The target is a cation-translocating P-type ATPase from Actinomycetota, possibly a single domain of it.

Target sequence: MPATETVRLDVEGMTCASCASRIERVLGKQDGVSEAVINYATGDAKVVFDPDLTGIGSLAEAVDKIGYGIRATEEHPAVPDAEVR

Starting nanobody, numbered sequentially along the chain: QVQLVESGGGLVQPGRSLRLSCAASGYRISLYDIAWYRQAPGKQRELVASISDRGRTDYADSVKGRFTISRDNGKNTVYLQMNSLKPEDTAVYYCNVFYTDYWGQGTQVTVSS

Structure prediction before any mutation:
């Protein structure tokens, strides 16, 4: 199995495209993250990470520290794709 | 479906201990920050203890030295060991995955002589 997993997070509080770029930089700097892509139009974040090095809690904390929010709902539960299907 | 189930509450005398359990299903709790909250009647829900996905723990000042949060990833369960219980610890205790609306139903803890 690959050493990485993918999670989708709903990011709240973005008001401009530069917000998305800042969040991508912060997430990409987290230990164990290999990819972080924000869709500014939808607020969706796709994060590829090594679950042995980091977790969804750490990702959410990083986003929170810079003033944005993470939302998990029934439709977007913030669960890695491997666990959803 | 994500579910959290608290257990282990009860009526105990001051100075005694209880251990609460929060069993999760539908996801791996090792990836998340998990917290215990409590709410006494007529009061706001307050954070009691948390454990990060990397194992860092934090406690409210009112419980430091008496309560210990821990996680057993093999059982997908978070525990709250409550020692030296006081009447002011009386509340419904809830576990929650940080940054989510995933809450359990709560378990009542009553500390009374």
């Amino acid at each position: 199995m690959p050493a990485t997993e993918t999670v989708r997070l709903d990011v709240e509080g973005m008001t401009c495209a530069s917000c998305a770029s800042r969040i991508e930089r912060v997430l990409g700097k987290q230990d164990g993250v290999s990819e972080a892509v924000i869709n500014y139009a939808t607020g969706d974040a796709k994060v590829v990470f090594d679950p042995d090095l980091t977790g969804i809690g750490s990702l959410a904390e990083a986003v929170d520290k810079i003033g944005y929010g993470i939302r998990a709902t029934e439709e977007h539960p913030a669960v890695p794709d491997a666990e959803v299907r | 479906q994500v579910q959290l189930v608290e257990s282990g509450g009860g009526l105990v005398q001051p100075g005694r201990s209880l251990r609460l359990s929060c069993a999760a299903s539908g996801y791996r709790i090792s990836l998340y920050d998990i917290a215990w909250y409590r709410q006494a009647p007529g009061k706001q829900r307050e954070l009691v203890a948390s454990i990060s996905d990397r194992g860092r723990t934090d406690y409210a000042d009112s419980v430091k030295g008496r309560f210990t949060i821990s996680r057993d990833n093999g059982k997908n369960t978070v525990y709250l060991q409550m020692n030296s219980l006081k009447p002011e610890d009386t509340a419904v205790y809830y576990c929650n995955v940080f940054y989510t609306d995933y809450w359990g139903q709560g378990t009542q803890v009553t500390v009374s002589s």

All structures and binding outcomes here are computed predictions, and none comes from an experiment.

## D33H

The binder's D33, in CDR1, rests against target G57, close to the like charge of E61. What does the swap D33H do?

Predicted binding is stronger, and this variant becomes the parent, the design on which further swaps are made. H33 hydrogen-bonds to target E61 and the G57 backbone and packs against G57 and S58, while binder R56 loses its salt bridge to E61. Trading repulsion for a hydrogen bond probably outweighs that loss.

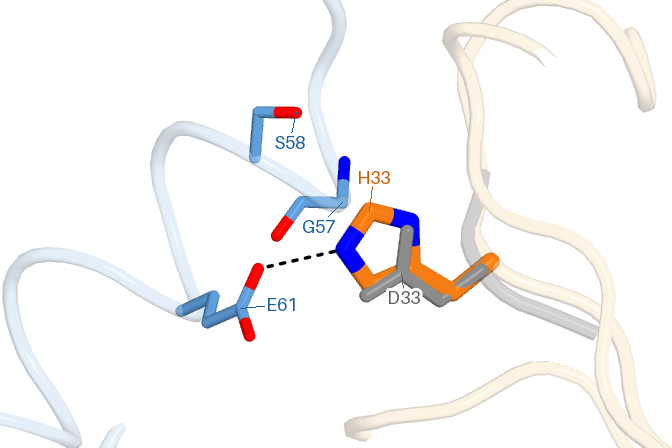
D33H with target G57, S58 and E61, the old side chain in gray, the new in orange and target residues in blue. These views use one predicted model apiece and draw its polar contacts as dashes; the text follows the consensus of the predictions, so the two can differ.

## T100F

In CDR3, binder T100 only grazes target A72. How does T100F fare?

The calculation favors it, and it is carried forward. F100 lies against target L9, I56, A60, I70, R71, A72 and A78, and covering this largely nonpolar patch likely explains the gain. The pose also shifts: binder Y27, R28 and L31 reach target V79, E83 and P80 respectively, while binder Y99 lets go of target I70 and A72.

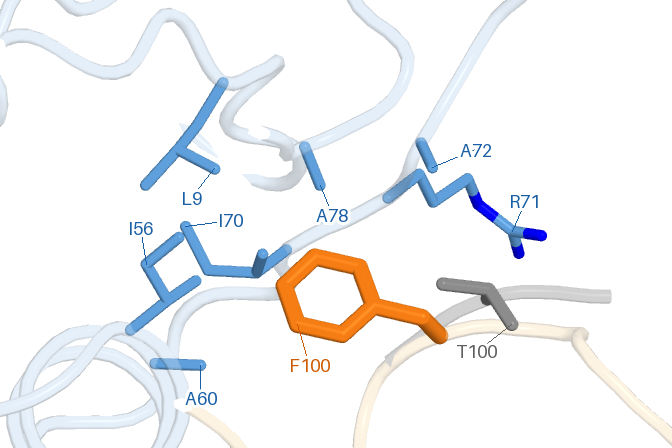
T100F with target L9, I56, A60, I70, R71, A72 and A78.

## L31W

Binder L31, in CDR1, touches target P51, I56 and P80 and makes backbone hydrogen bonds with I56 and G57. What follows from L31W?

Predicted affinity is lower, so L31 stays. W31 keeps the backbone bonds and reaches target E5 and F49, but leaves P80. Binder R54 gains contacts, while R28, Y32 and H33 each lose some, suggesting that the bulky ring unsettles the rest of CDR1.

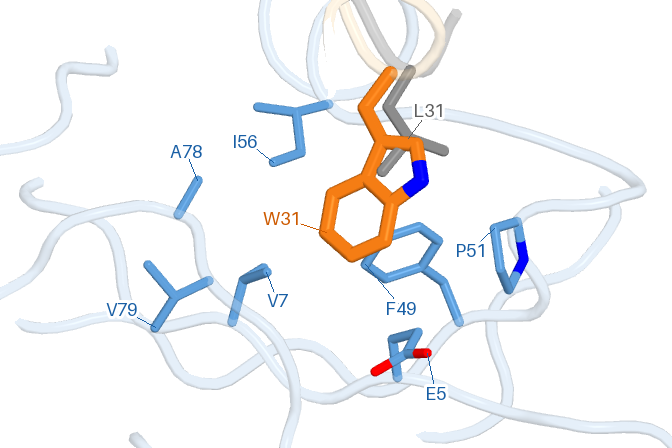
L31W with target residues including E5, F49, P51 and I56.

## Y102F

Binder Y102, in CDR3, leans on target A72 and hydrogen-bonds to the P77 backbone. What happens when Y102F removes its hydroxyl?

Predicted binding is about the same, and the parent is kept. F102 still meets A72, so the lost hydrogen bond seems to contribute little.

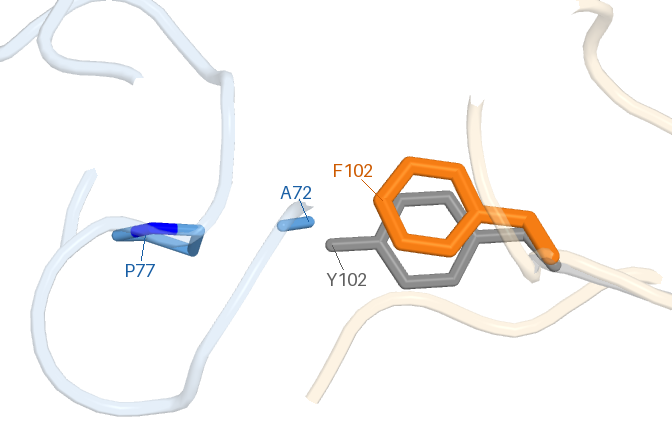
Y102F with target A72 and P77.

## H33N, F98E and F100T

Binder H33 engages target G57, S58 and E61, whereas binder F98 has no steady partner and F100 covers the nonpolar patch. How do H33N, F98E and F100T fare together?

The variant is a poorer predicted binder and is dropped. N33 retains only packing against target G57, and T100 just brushes R71 and A72. The pose shifts, and new contacts from binder Y99 apparently cannot compensate. The losses at 33 and 100 are plausible causes, though their shares cannot be separated.

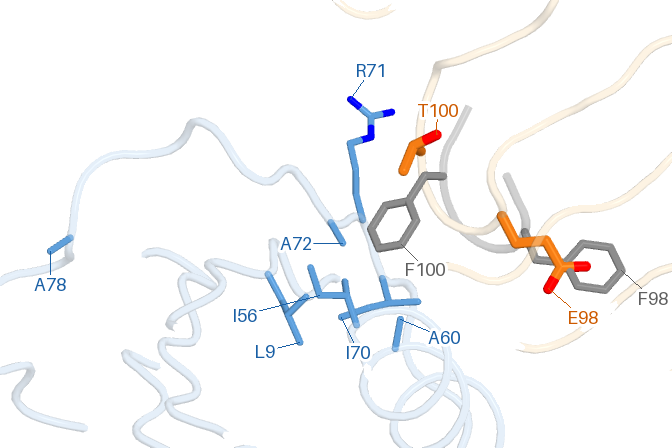
F100T and F98E with target residues including L9, I56, A60 and A72.

## R28K, Y32E and Y99F

Binder R28 forms salt bridges with target E5 and E83. Binder Y32 touches target I56 and bonds to the A78 backbone, and binder Y99 lies along the target helix at A60, E61 and D64. What comes of R28K, Y32E and Y99F?

Predicted binding is far weaker, and the parent stands. No reliable pose emerges, so contacts cannot explain the result. A charge beside nonpolar I56 is one suspect, but Y32E is not tested alone.

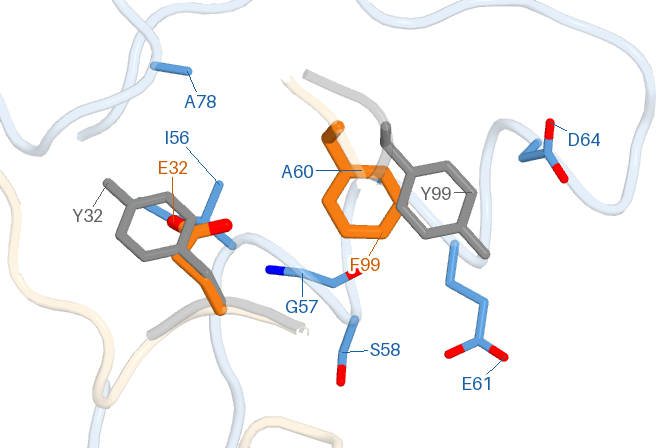
Y99F and Y32E laid onto the parent's pose, with target residues including I56, A60, E61, D64 and A78.

## F100E

The patch under binder F100 includes target R71 alongside L9, I56 and I70. What is the effect of F100E?

The predicted effect is negative, so F100 remains. E100 forms a salt bridge with R71, but the ring's packing disappears and the pose shifts, costing CDR1 its contacts with target V79, P80 and E83. An ion pair appears to be a poor substitute for buried nonpolar surface here.

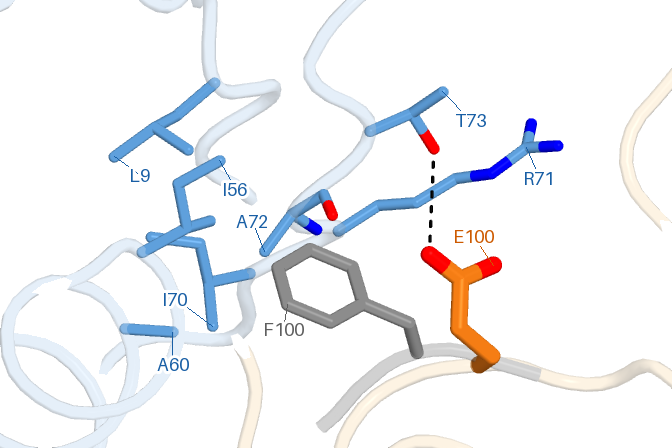
F100E with target residues including L9, I56, I70 and R71.

## Y27N, R28Y and F98E

Binder Y27 touches target V79, binder R28 pairs with target E5 and E83, and binder F98 has no lasting contact. Where do Y27N, R28Y and F98E lead?

Predicted affinity is higher, and all three swaps enter the parent. Y28 packs against target P80, while N27 and E98 have no steady partners. Aromatic rings often sit well on proline, but the contacts do not clearly explain the gain, and no single swap can take the credit.

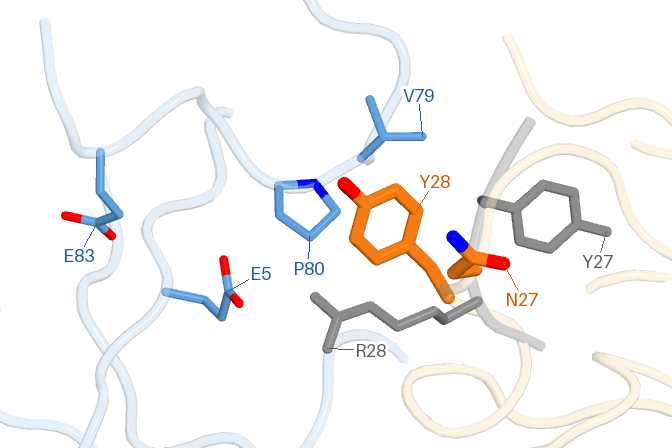
R28Y and Y27N with target E5, V79, P80 and E83.

## Y28W, L31Y and D53Y

Binder Y28 rests on target P80, and binder L31 on target F49, P51, I56 and P80. In CDR2, D53 hydrogen-bonds to the target backbone at G55, G57 and S58, and to the S58 side chain. What do Y28W, L31Y and D53Y bring?

The calculation strongly disfavors the variant, which is set aside. It cannot be placed on the target with confidence, so crowding by the larger rings is only a guess.

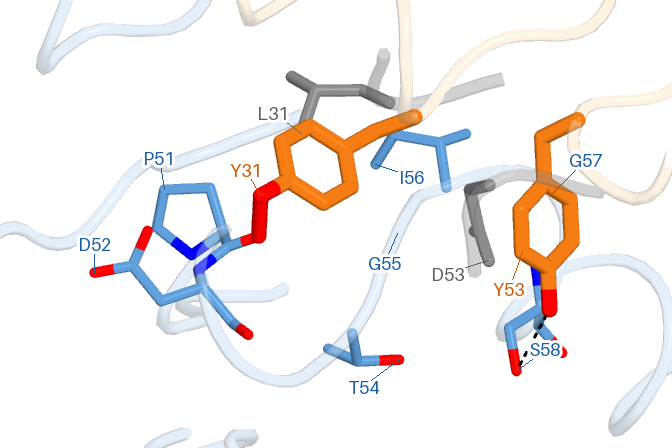
L31Y and D53Y with target residues including P51, G55, I56, G57 and S58.

## I29V

Binder I29 sits in CDR1 without a steady target contact. Does I29V matter?

Predicted affinity is essentially unchanged, and I29 is retained. V29 finds no regular partner either, which probably explains the indifference.

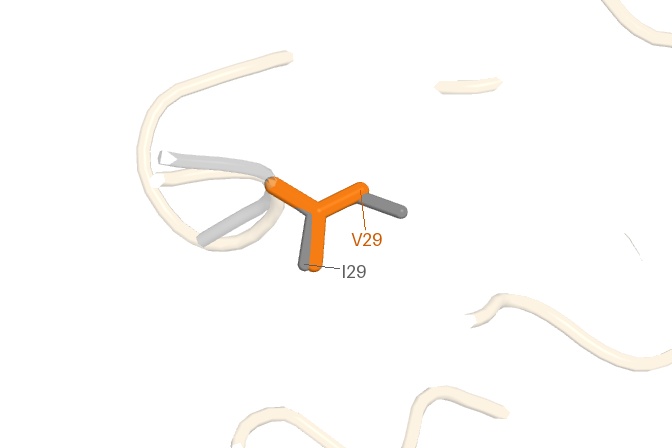
I29V, with no target residue near enough to be drawn.

## Y28V

Binder Y28 lays its ring against target P80. How does Y28V compare?

The predicted effect is neutral, and the parent keeps Y28. V28 touches target P80 and E83, suggesting that this position does not require an aromatic ring.

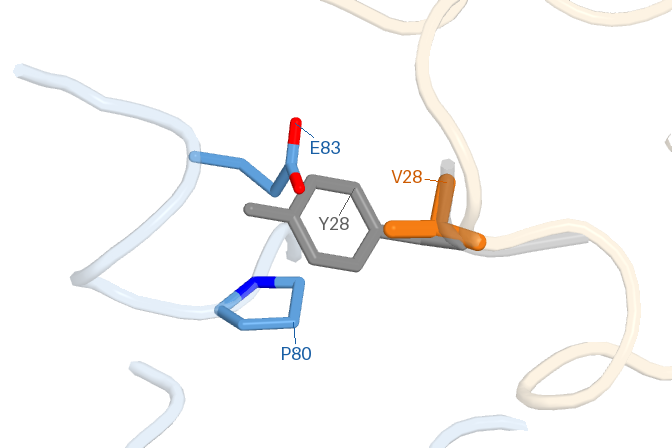
Y28V with target P80 and E83.

## D53N

Binder D53 packs against and hydrogen-bonds to target G55, G57 and S58, where a helix begins. What does the similarly sized amide of D53N do?

Predicted binding is weaker, so D53 stays. N53 keeps only the hydrogen bonds to S58. The first turn of a helix exposes backbone NH groups and carries partial positive charge, which a carboxylate probably satisfies better than a neutral amide.

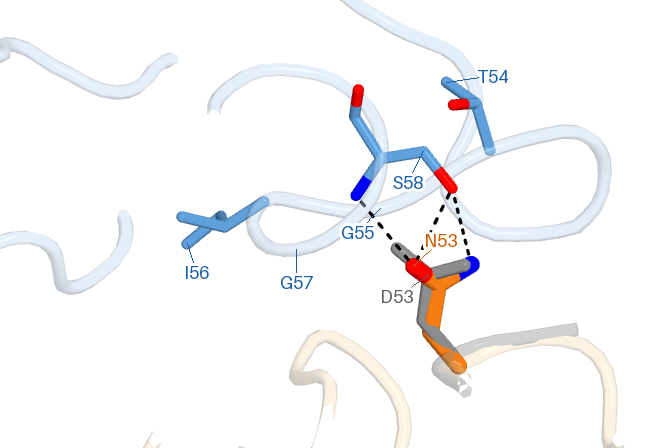
D53N with target T54, G55, I56, G57 and S58.

## Y28D, Y32W and F100T

Binder Y28 meets target P80, binder Y32 meets target I56 and A78, and binder F100 occupies the nonpolar patch. What results from Y28D, Y32W and F100T?

This is a far poorer predicted binder, and it is discarded. D28 has no stable contact, and T100 scarcely reaches target A72. W32 packs against target I56, A72, T73 and E74 but lacks the bond to A78. Elsewhere, binder Y99 gains contacts while L31, D53 and Y102 lose some. Vacating the patch likely contributes, though the other swaps may too.

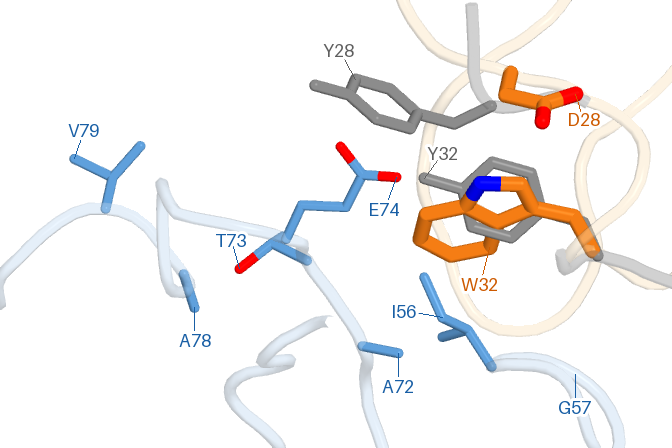
Y32W and Y28D with target residues including I56, A72, T73, E74 and A78.

## Y28S, Y32W and Y99G

Binder Y28 contacts target P80, binder Y32 contacts target I56 and A78, and binder Y99 covers target A60, E61 and D64. How do Y28S, Y32W and Y99G turn out?

Predicted affinity is much lower, and the parent is unchanged. With no dependable pose, the cause is uncertain. Glycine would remove the side chain lying along the helix and might loosen CDR3, but its effect is not isolated.

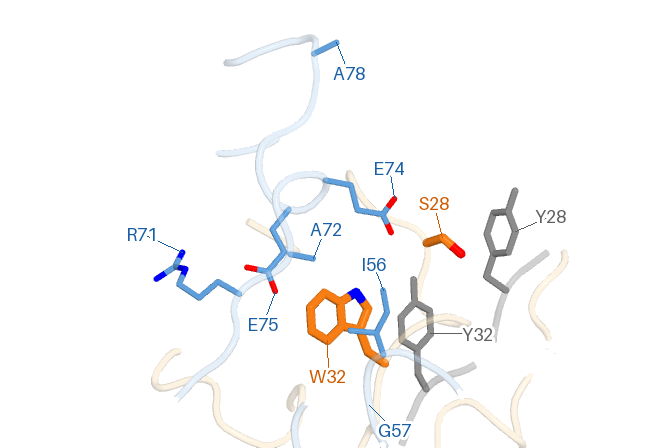
Y32W and Y28S with target residues including I56, A72, E74 and A78.

## Y32W, D53E and F100I

In the binder, Y32 bonds to target A78, D53 holds the start of the helix, and F100 spans the nonpolar patch. What happens with Y32W, D53E and F100I, each within its chemical class?

The predicted effect is strongly negative, and none is kept. W32 preserves the A78 bond and touches target I56 and V79. E53 loses target G57, and I100 touches target I70 but no longer L9, I56 or A72. Binder L31 and H33 also lose some packing. Length and shape seem to matter, although the blame cannot be divided.

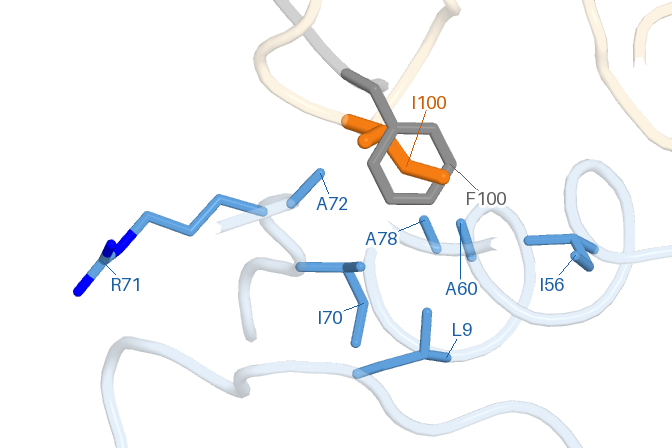
F100I with target L9, I56, A60, I70, R71, A72 and A78.

## H33N, E98L and F100T

Binder H33 sits against target G57 and S58 and bonds to E61. Binder E98 has no steady contact, and F100 covers the patch. What do H33N, E98L and F100T do?

Predicted binding is far weaker, and the parent stays. N33 touches only target G57, and neither L98 nor T100 holds a steady contact. Losing both the E61 bond and the nonpolar packing is the likely reason.

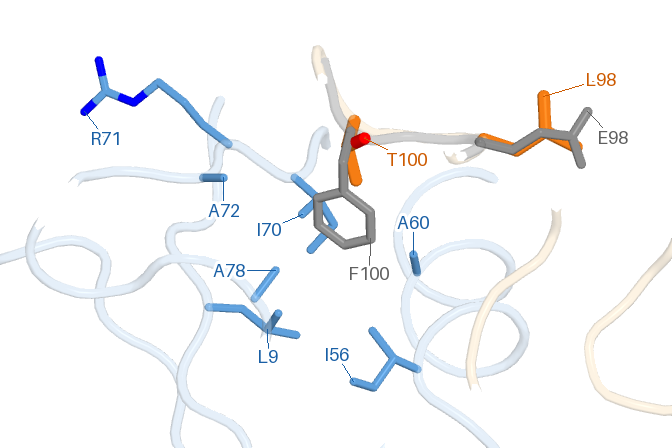
F100T and E98L with target residues including L9, I56, A60 and A72.

## What the target wants

The best design carries Y27N, R28Y, D33H, F98E and T100F. It is a far better predicted binder than the starting nanobody, and its interface is modelled with moderate confidence.

Final sequence: QVQLVESGGGLVQPGRSLRLSCAASGNYISLYHIAWYRQAPGKQRELVASISDRGRTDYADSVKGRFTISRDNGKNTVYLQMNSLKPEDTAVYYCNVEYFDYWGQGTQVTVSS

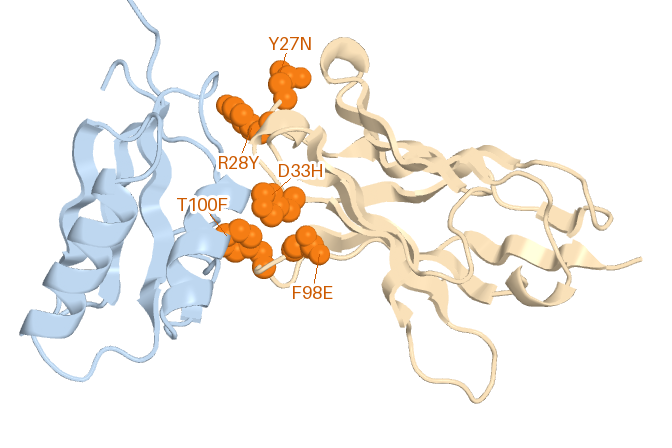
The final complex, with the target in pale blue, the binder in pale orange and side chains that differ from the start as orange spheres.

The predictions favor phenylalanine at binder position 100, over the nonpolar patch around target L9, I56 and A60. They favor aspartate at 53, against the backbone where the target helix begins, and histidine at 33, hydrogen-bonded to target E61. Leucine is preferred to tryptophan at 31. Binder Y32 and Y99 appear worth keeping, though they are changed only in combination with other swaps. There is more freedom at binder positions 28 and 29, which accept valine, and at 102, which can spare its hydroxyl.

The predictions argue against an acid facing target E61, a small polar or acidic residue at binder position 100, added bulk at 31, and removal of the charge at 53.